# Fitting an antibody Fv to an Omp19 domain-containing protein

The target is an alkaline proteinase inhibitor/outer membrane lipoprotein Omp19 domain-containing protein, possibly just one domain of it: MIHNGCTYRTIAWLLVTFMMFFGDLAMASSLKLADPSQLAGKWQATLIANGGSPESQASTVCTLVLHANQTLGEGAECLSAWLGEQTTGWFTEPDGLAITGPEGSKVLFFSQHRDGFYQSTLKSGLIITLQR

The starting binder is an antibody Fv, with a heavy chain (HC) and a light chain (LC): VH: EVQLQESGPSLVKPSQTLSLTCSVTGDSVTSDIWSWIRKFPGNKLEYMGYIDDDGDTFYHPSLKSRISITRDTSKNQYYLQLNSVTTEDTATYYCASKMLDVWGAGTTVTVSS VL: DIVLTQSPATLSVTPGDSVSLSCRASQSILFVLHWYQQKSHESPRLLIKYTKTLVSGIPSRFSGSGSGTDFTLSINSVETEDFGMYFCQQNLRQPQTFGGGTKLEIK

The site on the target comprises strand residues L47, I48, S59, T60, G125 and L126, a helical stretch from S80 to L83, and loop residues A49 to G52, S56 to A58, G84, K123 and S124. Binder residues are marked HC or LC and numbered sequentially along each chain, not by an antibody scheme. Unmarked residues belong to the target.

All structures and binding effects here come from a computer model and its rating of the interface, with nothing measured. Each trial modifies the incumbent, the best design so far, and is compared with it.

## Trial 1: LC R93K

LC R93, in CDR-L3, becomes lysine. The model cannot place the starting design reliably, so the arginine has no known partners.

The variant scores below the incumbent and is dropped. Its position is just as uncertain, so contacts offer no explanation, though keeping the positive charge is apparently not enough.

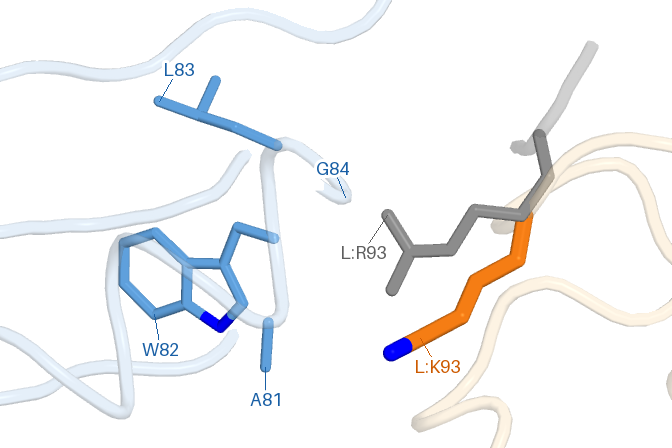
LC R93K beside target A81, W82, L83 and G84, with the old side chain gray, the new one orange and the target's residues blue. In every panel, a dashed line is a polar contact in that particular model; the discussion ignores those that don't recur across predictions.

## Trial 2: LC N91D

LC N91, also in CDR-L3 and without known partners, becomes aspartate, which is similar in shape but negatively charged.

This design is far more likely to bind, by the model, and becomes the incumbent. The Fv now settles on the target, yet LC D91 makes no consistent contact with it. The effect may be indirect, through loop shape or longer-range electrostatics.

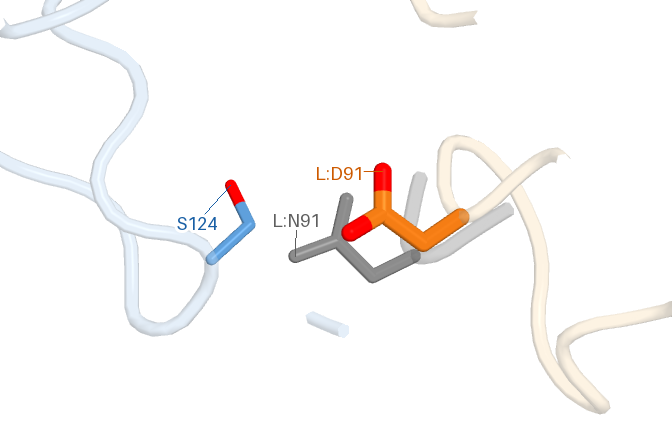
LC N91D with target S124.

## Trial 3: HC F58I and LC R93N

HC F58, in CDR-H2, has no regular target partner. LC R93 now hydrogen-bonds to the backbone of A81 and W82 and rests against G84. They become isoleucine and asparagine, respectively.

The pair is predicted to be strongly deleterious, and the model loses track of where the Fv sits. Asparagine may be too short to reach that backbone, but the HC replacement could also contribute.

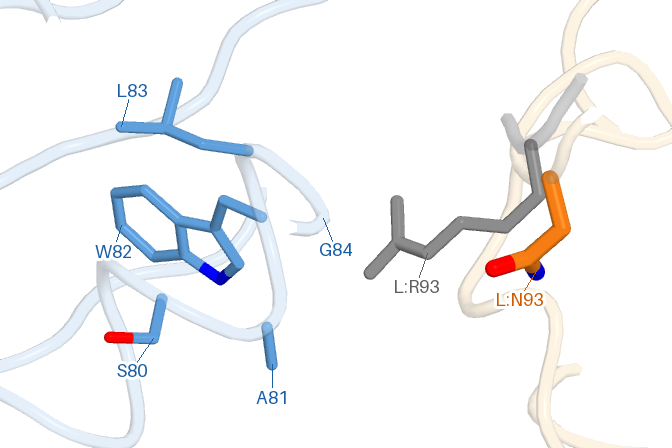
LC R93N overlaid on the incumbent's pose, near target S80 to G84.

## Trial 4: HC D54T and LC K52W

Threonine replaces HC D54, a CDR-H2 residue with no lasting target contact. Tryptophan replaces LC K52, which lies against S56 and A58 from CDR-L2.

The variant scores far below the incumbent and has no dependable placement. A rigid indole may fit this loop poorly compared with flexible lysine, although the two replacements cannot be separated.

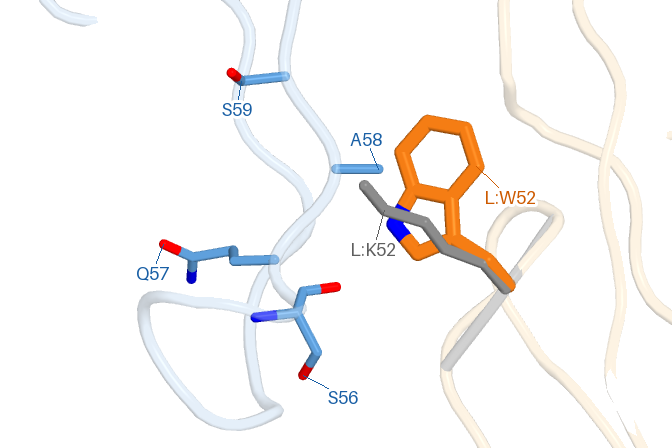
LC K52W overlaid on the incumbent's pose, near target S56 to S59.

## Trial 5: LC T53Q and LC L54N

In CDR-L2, LC T53 hydrogen-bonds to the backbone of S56, while LC L54 has no consistent partner. They become glutamine and asparagine.

Together they are predicted to be beneficial, and both are carried forward. LC Q53 gives up the hydrogen bond and brushes A49 to G52 and S56 to A58, while LC N54 stays out of contact. A longer polar side chain may suit these backbone-rich loops, but removing the leucine could matter too.

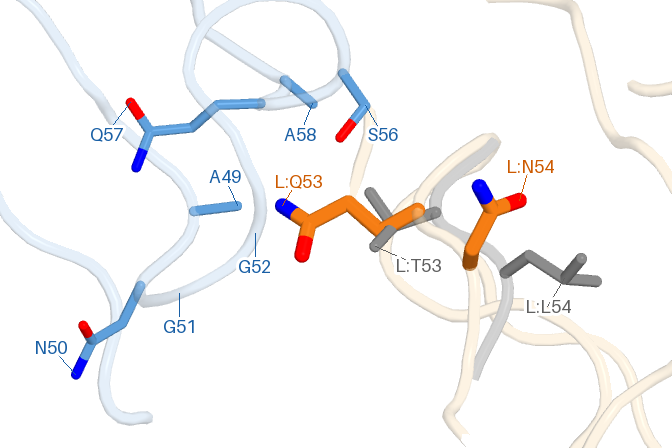
LC T53Q and LC L54N with target A49 to G52 and S56 to A58.

## Trial 6: LC D91N

LC D91, still without a regular target partner, reverts to asparagine.

The reversion is inferior by the score, so aspartate stays. LC N91 only grazes S124. Because the two side chains are so alike in shape, this result and trial 2 suggest that the charge matters.

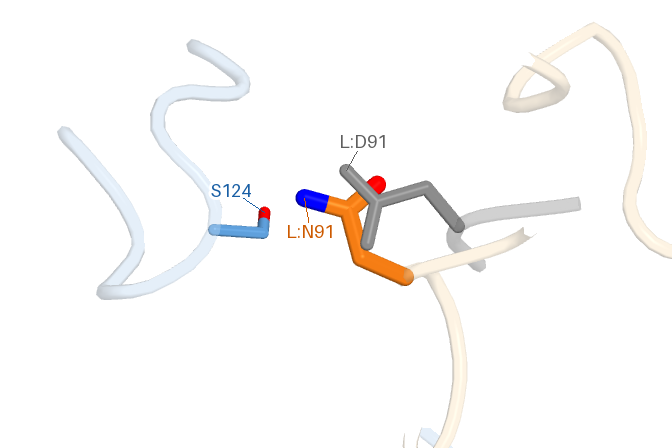
LC D91N with target S124.

## Trial 7: LC K52Q and LC R93Y

Glutamine replaces LC K52, which rests on A58. Tyrosine replaces LC R93, the hydrogen-bond partner of the A81 and W82 backbone and a neighbor of G84.

The model makes this variant much less likely to bind. LC Q52 just skims S56. LC Y93 bonds to the A81 backbone and lies against A81 and G84, but the W82 bond is gone, and LC F31 loses contact with I48. Losing two positive charges or shifting the fit could be responsible.

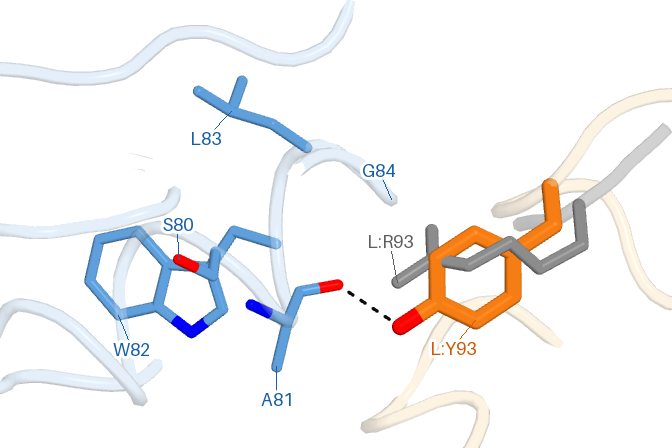
LC R93Y with target S80 to G84.

## Trial 8: HC I33K and LC R93I

HC I33, in CDR-H1, lightly contacts K123 and becomes lysine. LC R93, bonded to the A81 and W82 backbone, becomes isoleucine.

The combination is predicted to be very harmful, leaving no trustworthy arrangement of the complex. Either change is a plausible cause: the new lysine may repel K123, and an isoleucine side chain cannot donate hydrogen bonds.

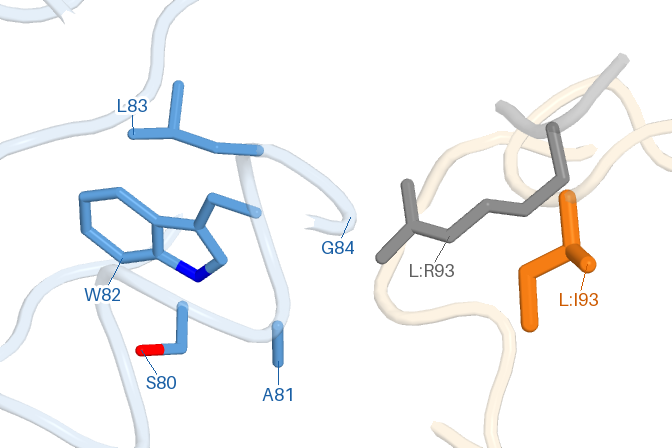
LC R93I with target S80 to G84.

## Trial 9: LC Y50M and LC K52V

In CDR-L2, LC Y50 sits against A49 and L126, and LC K52 against A58. They become methionine and valine.

The result is far inferior by the score. LC M50 keeps both partners, and LC V52 meets S56 instead of A58. HC I33 even gains firmer contact with K123, and LC Q53 a hydrogen bond to the G51 backbone. These contacts do not explain the drop, which may reflect the loss of tyrosine's ring or lysine's charge.

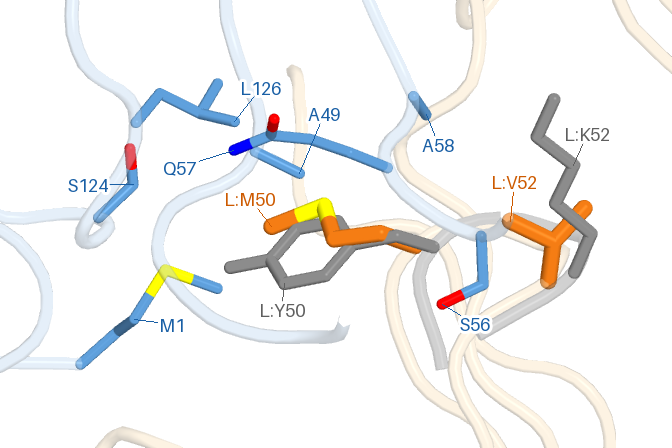
LC Y50M and LC K52V with target residues including A49, S56, A58 and L126.

## Trial 10: HC D52K and LC L92Q

HC D52, in CDR-H2, forms a salt bridge with K123 and becomes lysine. LC L92, in CDR-L3, is at the edge of W82 and becomes glutamine.

This variant scores well below the incumbent, and the model cannot dock it with confidence. Turning an attractive charge pair into a repulsive one is the likelier cause, though it is not tested alone.

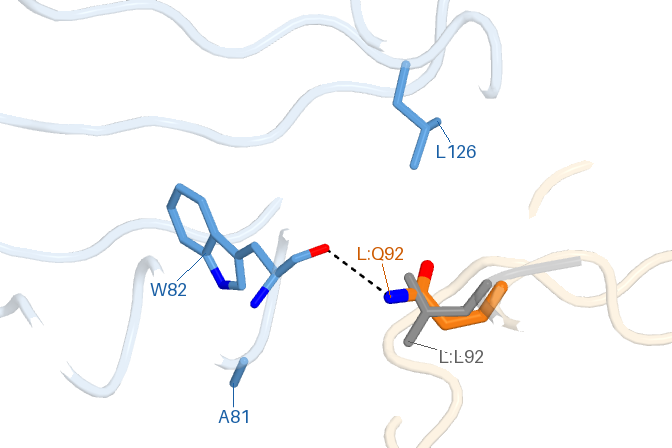
LC L92Q with target A81, W82 and L126.

## Trial 11: LC F31N

LC F31, in CDR-L1, nestles among L47, I48, A49, A58, S59, T60 and L126. Asparagine takes its place.

The replacement is predicted to be highly deleterious, and the Fv no longer has a defined position. The phenyl ring probably anchors the binder on this largely nonpolar patch, which a small polar amide would cover poorly.

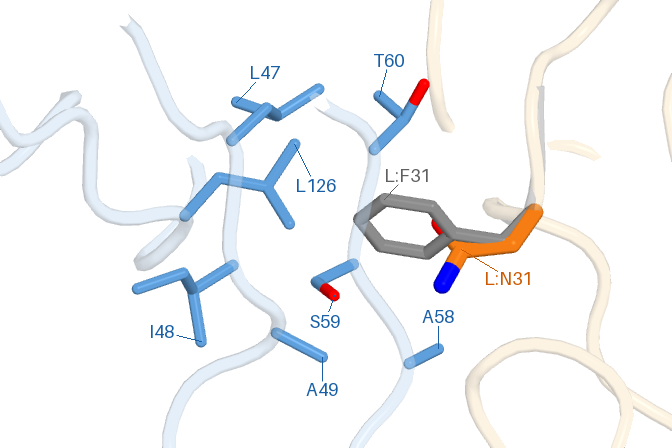
LC F31N overlaid on the incumbent's pose, among target L47 to A49, A58 to T60 and L126.

## Trial 12: LC R93T

LC R93, with its backbone bonds to A81 and W82 and its contact with G84, is this time replaced alone, by threonine.

The design is far less likely to bind, by the model. LC T93 makes no lasting target contact, and LC K52 comes away from A58. Arginine's long reach and guanidinium group probably suit the carbonyls exposed at the end of the helix, which would also fit the results with lysine, asparagine, tyrosine and isoleucine.

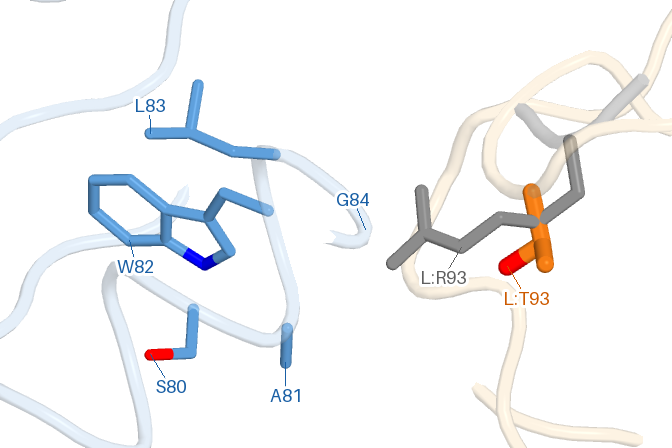
LC R93T with target S80 to G84.

## Trial 13: HC D52S and LC F31Y

Serine replaces HC D52, the salt-bridge partner of K123. Tyrosine replaces LC F31 on the patch around L47, A49 and L126.

The pair is predicted to be strongly harmful, and the docking becomes unreliable. Serine cannot form the salt bridge, and tyrosine's hydroxyl may be awkward to bury. Either could account for the result.

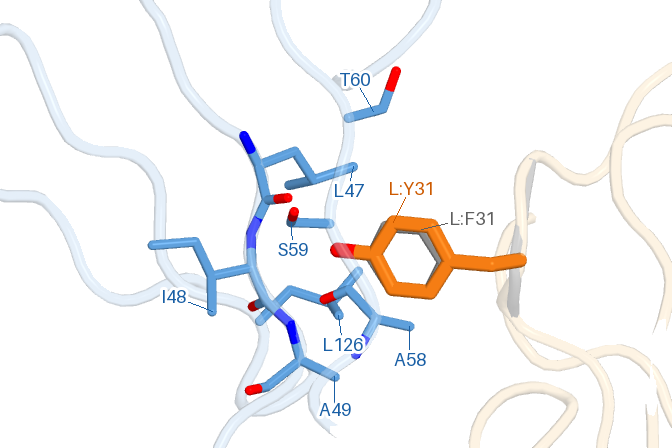
LC F31Y overlaid on the incumbent's pose, among target L47 to A49, A58 to T60 and L126.

## Trial 14: HC M99Y and LC L30I

HC M99, in CDR-H3, grazes S124 and becomes tyrosine. LC L30, in CDR-L1, leans on W82 and becomes isoleucine.

The variant scores above the incumbent and succeeds it. HC Y99 lightly meets S124 and G125, while LC I30 keeps W82 and adds L47 and T60. Isoleucine's branching may extend the nonpolar contact beside LC F31, but the gain belongs to the pair.

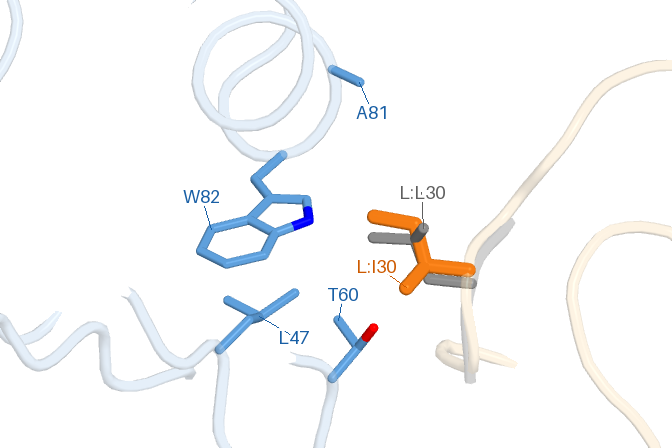
LC L30I with target L47, T60, A81 and W82.

## Trial 15: LC D91L

LC D91, which still has no consistent target contact, becomes leucine.

The change is predicted to be very deleterious and is discarded. Leucine does not engage the target either, and LC Q53 loses a hydrogen bond it has by now formed with the A58 backbone. Local contacts cannot explain this, but an indirect role for the carboxylate fits both alternatives tried here.

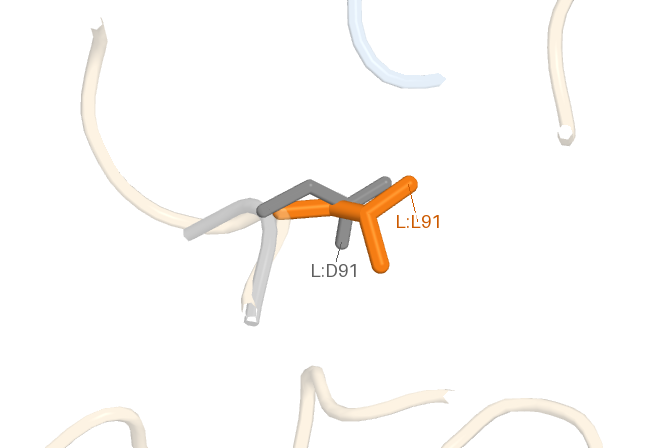
LC D91L, with no target residue near enough to be drawn.

## The final design

The best design overall comes from trial 14: VH: EVQLQESGPSLVKPSQTLSLTCSVTGDSVTSDIWSWIRKFPGNKLEYMGYIDDDGDTFYHPSLKSRISITRDTSKNQYYLQLNSVTTEDTATYYCASKYLDVWGAGTTVTVSS VL: DIVLTQSPATLSVTPGDSVSLSCRASQSIIFVLHWYQQKSHESPRLLIKYTKQNVSGIPSRFSGSGSGTDFTLSINSVETEDFGMYFCQQDLRQPQTFGGGTKLEIK

It carries HC M99Y with LC L30I, LC T53Q, LC L54N and LC N91D. By the model it is far more likely to bind than the start, although confidence in its interface is only moderate.

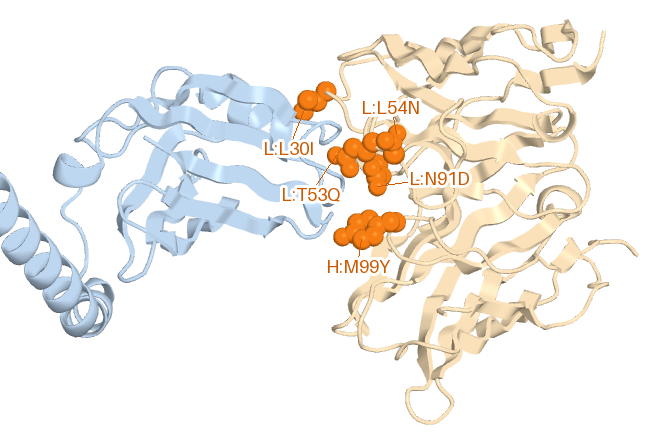
The whole final complex, with the target pale blue, the binder pale orange and side chains that differ from the start as orange spheres.

## What the target wants

The predictions favor a nonpolar core: phenylalanine at LC 31 on the patch around L47, A49 and L126, a branched aliphatic at LC 30 against L47, T60 and W82, and tyrosine at LC 50 against A49 and L126.

Around that core, they favor arginine at LC 93, bonding to the A81 backbone, and aspartate at HC 52, pairing with K123, whose backbone also bonds to HC K98. Long polar side chains, LC K52 and LC Q53, lie along the Q57 and A58 loop. Aspartate is preferred at LC 91 even without direct contact.

The evidence is clearest for LC 31, LC 91 and LC 93, each tested alone, so avoid a small polar residue at LC 31, a neutral one at LC 91 and a shorter one at LC 93. Paired replacements suggest, less firmly, avoiding positive charge near K123 and keeping the lysine at LC 52.